Q: How does a binder grip a surface where greasy methionine, valine and isoleucine side chains lie among charged lysine and glutamate? That is the problem posed by this site on a bacterial DUF5615 domain-containing protein.

The target is: MQLLFDHNLSHCLMKTLADTYPSSNHLYLMKLDQVSDNIVWEIAKKQNYIIVTKDSDFNELLMIRGFPPKVIWIRSGNCSTKTIETLLRKNYEVIRSFAKDKSIGLLALC

The starting nanobody, numbered sequentially rather than by an antibody scheme, is: EVQLVESGGGLVQAGGSLRLSCVASGITIDNTAMAWYRQPPGNERDWVATIFEDFTDPADSVKGRFTVSRDNAKNTLYLQMNSLEPEDTATYYCWDNQNAIWGQGTLVTVSS

The two are predicted to dock like this:
């Protein structure tokens, strides 16, 4: 499974999570941080990414269009990158099961 | 080997039009996000427009004046620039998201 981190999340997560989520990427590194959410959605769909975000904007696209792509919504508010790293490590098995589930397109993490 | 080659730059009067081309080799452009960036003299590279499949997104500064498009049969990305202004003077680069590569750039100079 491949995670795509929204620009509101630190791209340092790529380095610190490389052992757990080695195929993941970040919108800033892909030069997609300035494009519309619509283009990001279609790229994530085509390239088989799961979008990881703190925003509700991708949740709205998910509701209208369905998955793929799936969305992981981090609901921790204004939290540190270390807290987000810990949350993603702690929930690895949940995220792995979510990625394989054919009936669920949104995972909220707190 | 993946290469991107821009062409069509030159000197143009303010209010004029110009069409840039970016020919790709070593990839097919129909399955990748492609973009135009520009670097004004002495400044950083700025995003101009992105295309993926039939979806396009122009930067606010060029919206309504610049149009990105592609011809998959010719493996070519285009930038149509209308109503050119002196602040549009820059070296224009194409970008391929899939391979994370730049072209060599083509210079556009807009004179008043």
């Amino acid at each position: 499974m491949q995670l795509l981190f929204d620009h509101n999340l630190s791209h340092c997560l790529m380095k610190t999570l490389a052992d757990t989520y080695p195929s993941s990427n970040h919108l800033y590194l892909m030069k997609l941080d300035q494009v519309s959410d619509n283009i990001v959605w279609e790229i994530a769909k085509k390239q088989n990414y799961i979008i990881v975000t703190k925003d509700s904007d991708f949740n709205e696209l998910l509701m209208i269009r369905g998955f793929p792509p799936k969305v992981i919504w981090i609901r921790s508010g204004n939290c540190s990158t270390k807290t987000i790293e810990t949350l993603l490590r702690k929930n690895y098995e949940v995220i792995r099961s979510f990625a394989k589930d054919k009936s669920i397109g949104l995972l909220a993490l707190c | 080997e993946v290469q991107l080659v821009e062409s069509g730059g030159g000197l143009v009067q303010a209010g004029g039009s110009l069409r840039l081309s970016c020919v790709a080799s070593g990839i097919t452009i129909d399955n990748t996000a492609m973009a135009w960036y520009r670097q004004p003299p002495g400044n950083e590279r700025d995003w101009v427009a992105t295309i993926f499949e039939d979806f396009t997104d122009p930067a606010d500064s060029v919206k309504g004046r610049f149009t990105v498009s592609r011809d998959n049969a010719k493996n070519t990305l285009y930038l149509q620039m209308n109503s050119l202004e002196p602040e549009d003077t820059a070296t224009y680069y194409c970008w391929d998201n899939q391979n994370a590569i730049w072209g060599q750039g083509t210079l556009v100079t807009v004179s008043s």

A: It must cover the hydrophobic patches while leaving polar groups water or a partner. Every structure and outcome here is computed, with no binder made or measured. Each mutant is built on the parent, the best binder so far.

Q: Is phenylalanine 55 to asparagine, with tryptophan 95 to lysine, predicted to improve on the parent?

A: No, it is a large step backward. In the parent, Phe55 in CDR2 lies against target Asn38, Ile39 and Glu42, and Trp95 in CDR3 against target Lys31. The mutant has no reliable modelled placement, and neither edit can be blamed alone.

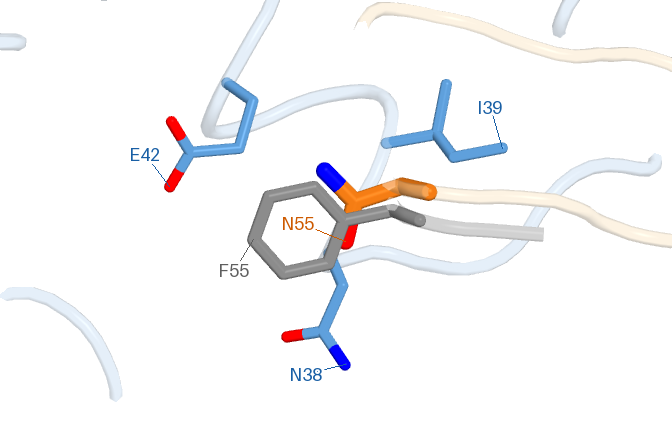
Phenylalanine 55 to asparagine, with the old side chain gray, the new one orange, and target Asn38, Ile39 and Glu42 blue. The close-ups each come from a single predicted structure, whose polar contacts are dashed; the text goes by what most predictions agree on, which may be fewer bonds.

Q: Would you expect asparagine 97 to isoleucine to destabilise the complex?

A: Yes, it likely does. This CDR3 residue trades a hydrogen bond to the target's Met30 backbone for packing against Met30 and Leu32. A bulky, branched side chain may fit poorly here.

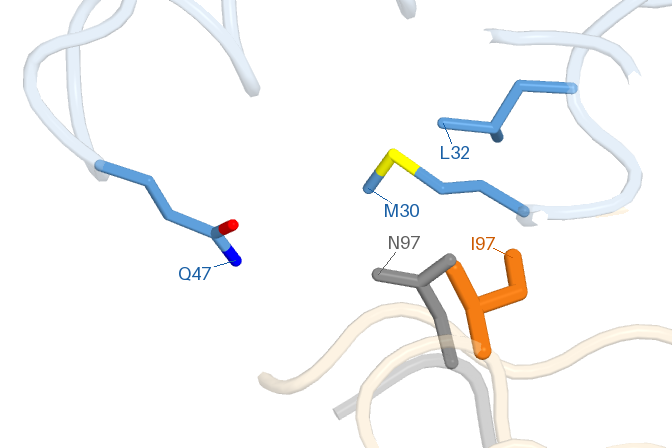
Asparagine 97 to isoleucine, beside target Met30, Leu32 and Gln47.

Q: Where does phenylalanine 55 to proline stand in predicted binding?

A: Behind the parent. Proline only grazes target Asn38 and Ile39 and loses Glu42, so it probably lacks the reach to cover this helix.

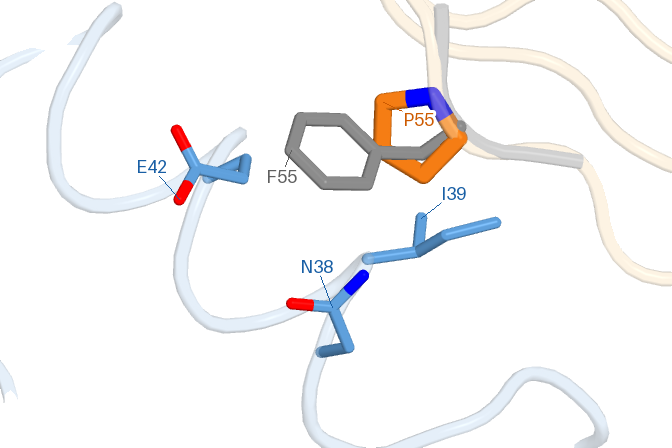
Phenylalanine 55 to proline, beside target Asn38, Ile39 and Glu42.

Q: Is threonine 28 to leucine a predicted improvement?

A: No, it is roughly equal, and the parent stays. Neither side chain at this CDR1 position keeps contact with the target, though binder Asn97 gains packing against target Met30.

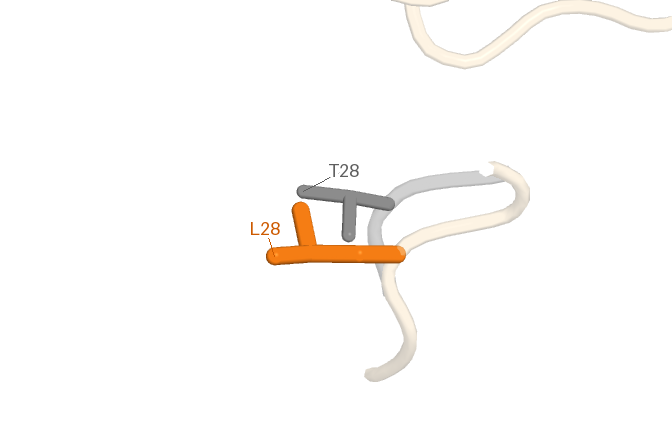
Threonine 28 to leucine, with no target residue close enough to draw.

Q: Would phenylalanine 52 to tyrosine, with aspartate 57 to asparagine, be expected to destabilise the complex?

A: Yes, severely. In the parent's CDR2, Phe52 rests on target Glu42, Ile43 and Lys46, while Asp57 hydrogen-bonds to the target's Ser36 backbone and touches Ser36 and Ile39. The mutant cannot be placed with confidence, and this pair does not separate the two effects.

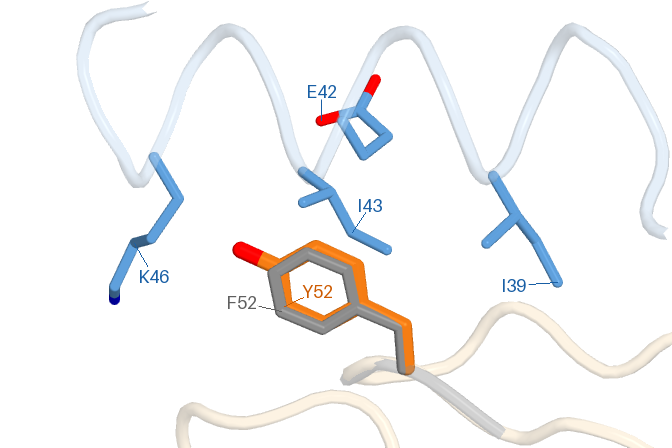
Phenylalanine 52 to tyrosine, laid onto the parent's pose beside target Ile39, Glu42, Ile43 and Lys46.

Q: Where does threonine 50 to serine stand?

A: Behind the parent in predicted binding. Thr50 in CDR2 sits against target Val35, whereas serine only brushes Val35 and Ile39. The missing methyl group probably supplies useful hydrophobic contact.

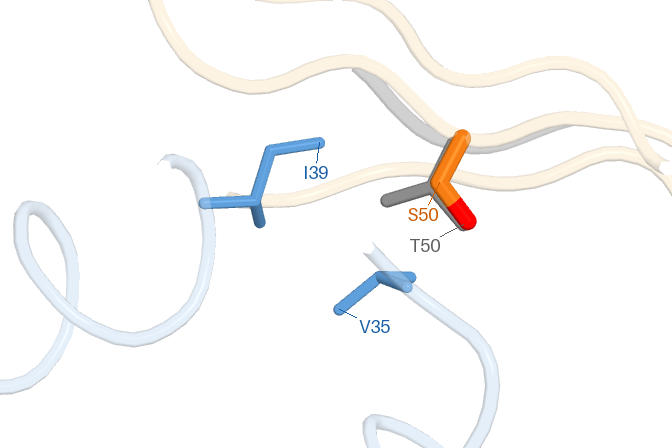
Threonine 50 to serine, beside target Val35 and Ile39.

Q: Is glutamine 98 to phenylalanine predicted to improve binding?

A: Yes, and this mutant becomes the parent. Gln98 in CDR3 has no lasting target contact, but the ring reaches target Ile43 and Gln47, plausibly covering exposed hydrophobic surface. Binder Asn97 also gains contact with target Leu32.

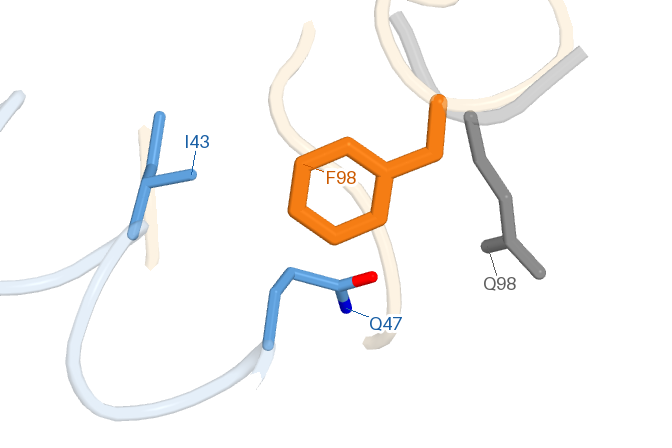
Glutamine 98 to phenylalanine, beside target Ile43 and Gln47.

Q: Would you expect phenylalanine 52 to aspartate to destabilise the complex?

A: Yes, greatly, with no dependable pose predicted. The edit removes the ring covering target Ile43 and the neighbouring Glu42 and Lys46, and its negative charge may also repel Glu42.

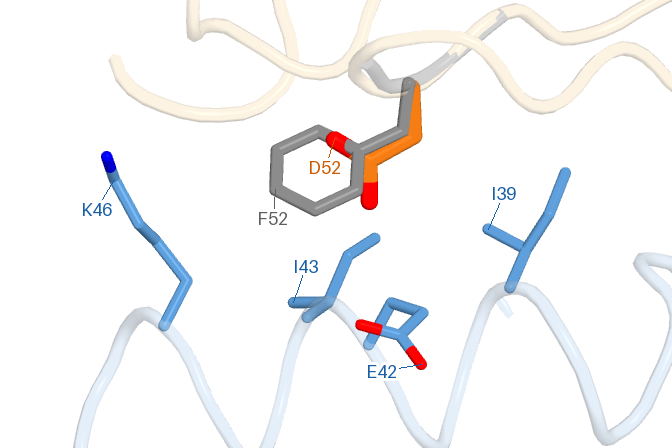
Phenylalanine 52 to aspartate, laid onto the parent's pose beside target Ile39, Glu42, Ile43 and Lys46.

Q: Where does phenylalanine 52 to proline stand?

A: Far behind the parent in predicted binding, with its placement uncertain. Proline is nonpolar, but probably cannot span target Glu42, Ile43 and Lys46 as the ring does, and it may distort CDR2.

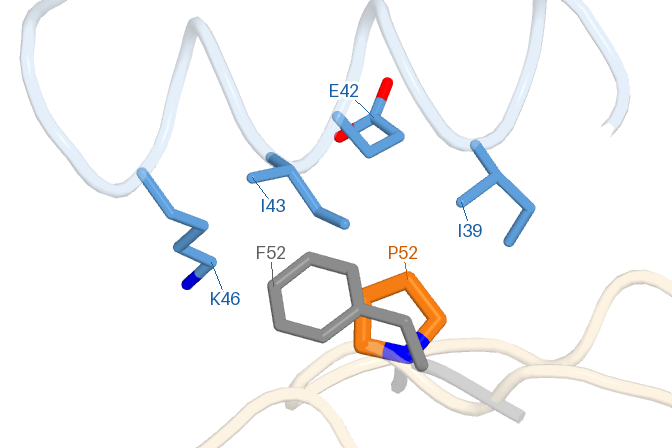
Phenylalanine 52 to proline, beside target Ile39, Glu42, Ile43 and Lys46.

Q: Is aspartate 57 to asparagine alone a predicted improvement?

A: No, it is a large step backward, without a trustworthy pose. The two side chains are similar in size, so the charged carboxylate may be the better hydrogen-bond acceptor for the target's Ser36 backbone. This edit could account for the earlier paired result, leaving tyrosine at binder position 52 unresolved.

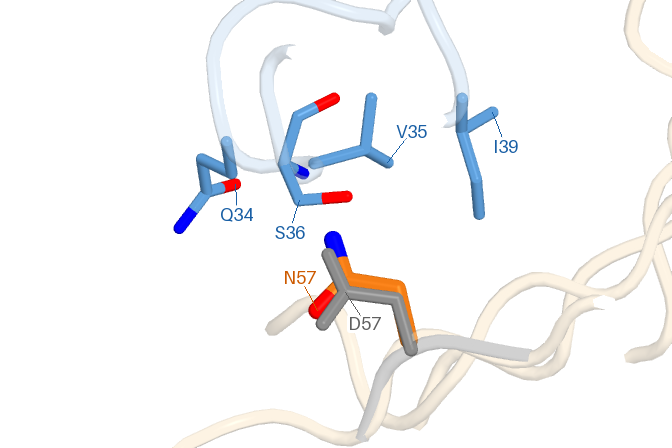
Aspartate 57 to asparagine, laid onto the parent's pose beside target Gln34, Val35, Ser36 and Ile39.

Q: Would you expect alanine 100 to lysine to destabilise the complex?

A: No, the complex is likely stabilised, and this is the new parent. Ala100 in CDR3 makes no consistent contact, while lysine hydrogen-bonds to target Asn25 and lies along Leu29 and Met30. Its long carbon stem and polar tip seem to suit that mixed surface. Binder Trp95 also gains packing against target Met30.

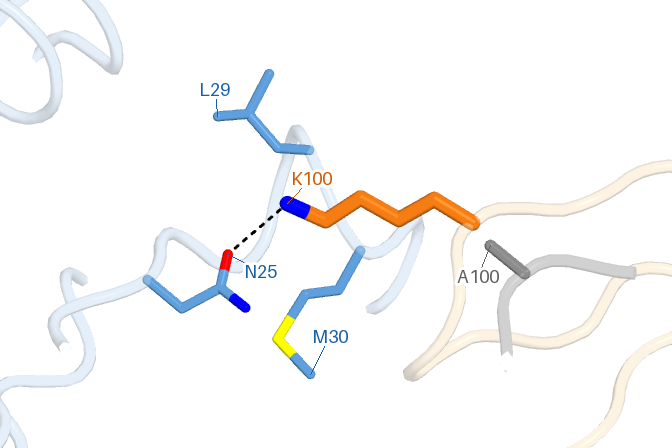
Alanine 100 to lysine, beside target Asn25, Leu29 and Met30.

Q: Where does threonine 28 to aspartate stand?

A: Behind the parent in predicted binding. Neither residue holds a target contact, so the effect appears indirect. Binder Glu53 loses its salt bridge to target Lys46, Trp95 its hydrogen bond to the target's Met30 backbone, and Tyr37 its contact with target Lys31. Binder Thr50 and Asp57 gain some packing, but the contacts do not explain why these shifts occur.

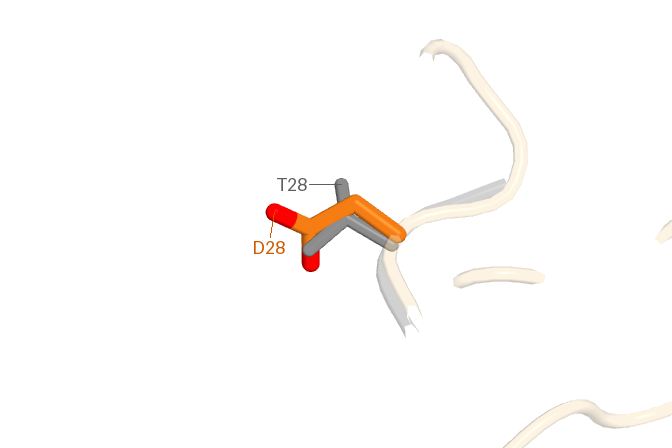
Threonine 28 to aspartate, with the parent laid onto the new pose and no target residue close enough to draw.

Q: Is phenylalanine 52 to isoleucine predicted to improve on the parent?

A: No, it is a step backward. Isoleucine keeps the ring's partners and adds target Ile39. New contacts form elsewhere too, but binder Tyr37, Thr50 and Phe55 lose their packing against target Lys31, Val35 and Ile39, respectively. Hydrophobic bulk seems to replace the flat ring only in part.

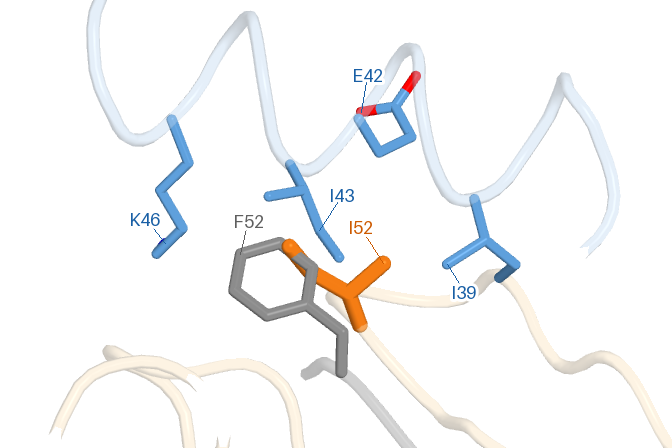
Phenylalanine 52 to isoleucine, beside target Ile39, Glu42, Ile43 and Lys46.

Q: Would you expect threonine 50 to serine, with threonine 56 to serine, to destabilise the complex?

A: Yes, it likely does. Binder position 50 again loosens against target Val35, while position 56 only skims target Ile39 either way. The earlier single mutant suggests that Ser50 is enough to explain the loss.

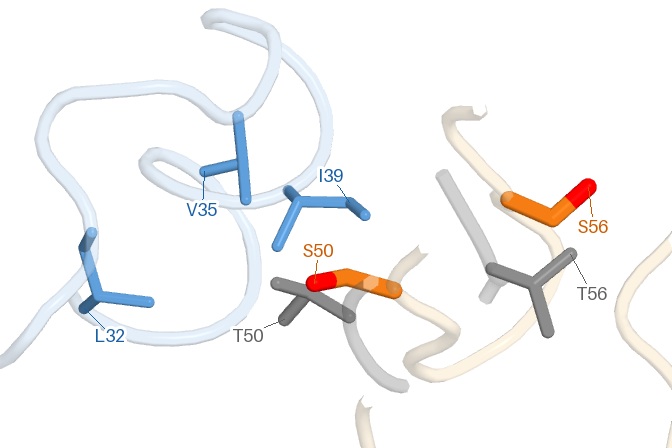
Threonines 50 and 56 to serine, beside target Leu32, Val35 and Ile39.

Q: Where does phenylalanine 52 to glycine stand?

A: Far behind the parent in predicted binding, with no convincing pose. Glycine leaves no side chain to cover target Glu42, Ile43 and Lys46, and may also make the loop floppier.

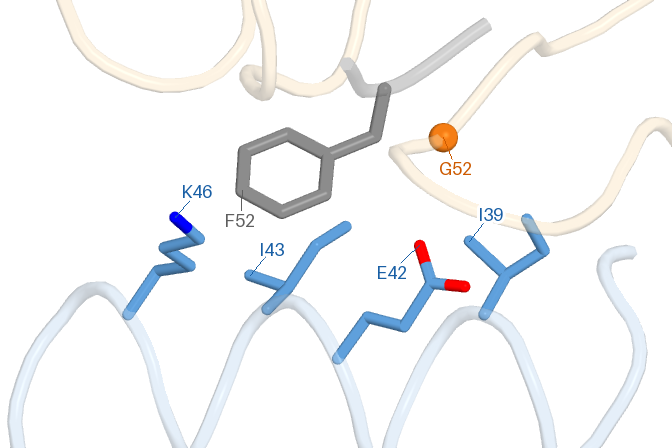
Phenylalanine 52 to glycine, beside target Ile39, Glu42, Ile43 and Lys46.

Q: Is phenylalanine 55 to leucine, with asparagine 97 to alanine, a predicted improvement?

A: Yes, and both edits are kept. Leu55 preserves the packing against target Ile39 and Glu42. Ala97 gives up hydrogen bonds to the target backbone at Met30 and Lys31 and nestles against Met30 and Leu32, perhaps fitting where isoleucine is too large. Neither edit can take the credit alone.

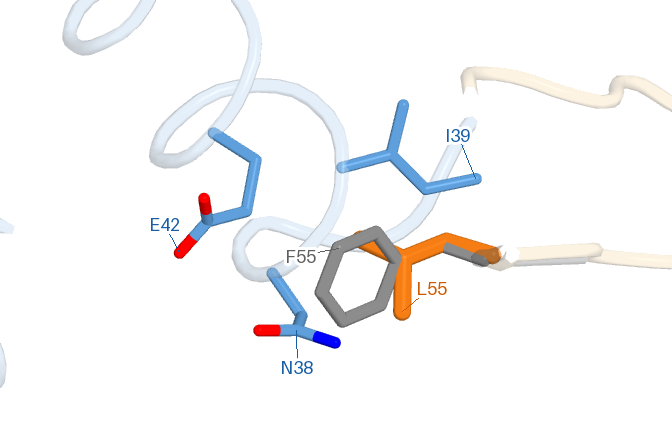
Phenylalanine 55 to leucine, beside target Asn38, Ile39 and Glu42.

Q: Which design is best overall?

A: The one carrying Leu55, Ala97, Phe98 and Lys100. It is predicted to bind far better than the start, with a confidently modelled interface.

Its sequence is: EVQLVESGGGLVQAGGSLRLSCVASGITIDNTAMAWYRQPPGNERDWVATIFEDLTDPADSVKGRFTVSRDNAKNTLYLQMNSLEPEDTATYYCWDAFNKIWGQGTLVTVSS

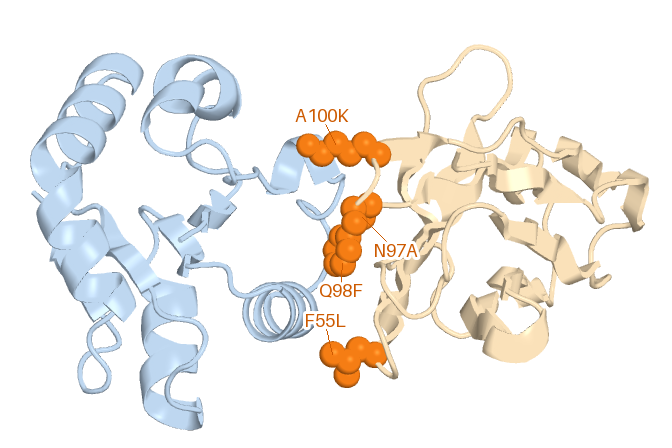
The final complex, with the target pale blue, the binder pale orange and side chains that differ from the start as orange spheres.

Q: What does this target want from a binder?

A: In CDR2, the predictions favor phenylalanine at 52 over target Glu42, Ile43 and Lys46, and aspartate at 57 against the target's Ser36 backbone. Around them, Thr50 meets target Val35, a sizeable hydrophobic residue at 55 covers target Ile39, and Glu53 pairs with target Lys46.

In CDR3, they favor an aromatic ring at 98 reaching target Ile43 and Gln47, and a long, polar-tipped side chain at 100 reaching target Asn25. Small Ala97 suits the site, at least alongside Leu55. Binder Trp95 and the framework's Tyr37 and Trp102 gather around target Lys31, while framework Trp47 covers target Gln34 and Val35.

On the binder, the predictions most strongly disfavor aspartate, proline or glycine at 52 and asparagine at 57. They also argue against isoleucine at 52 or 97, proline at 55, serine at 50 and aspartate at 28.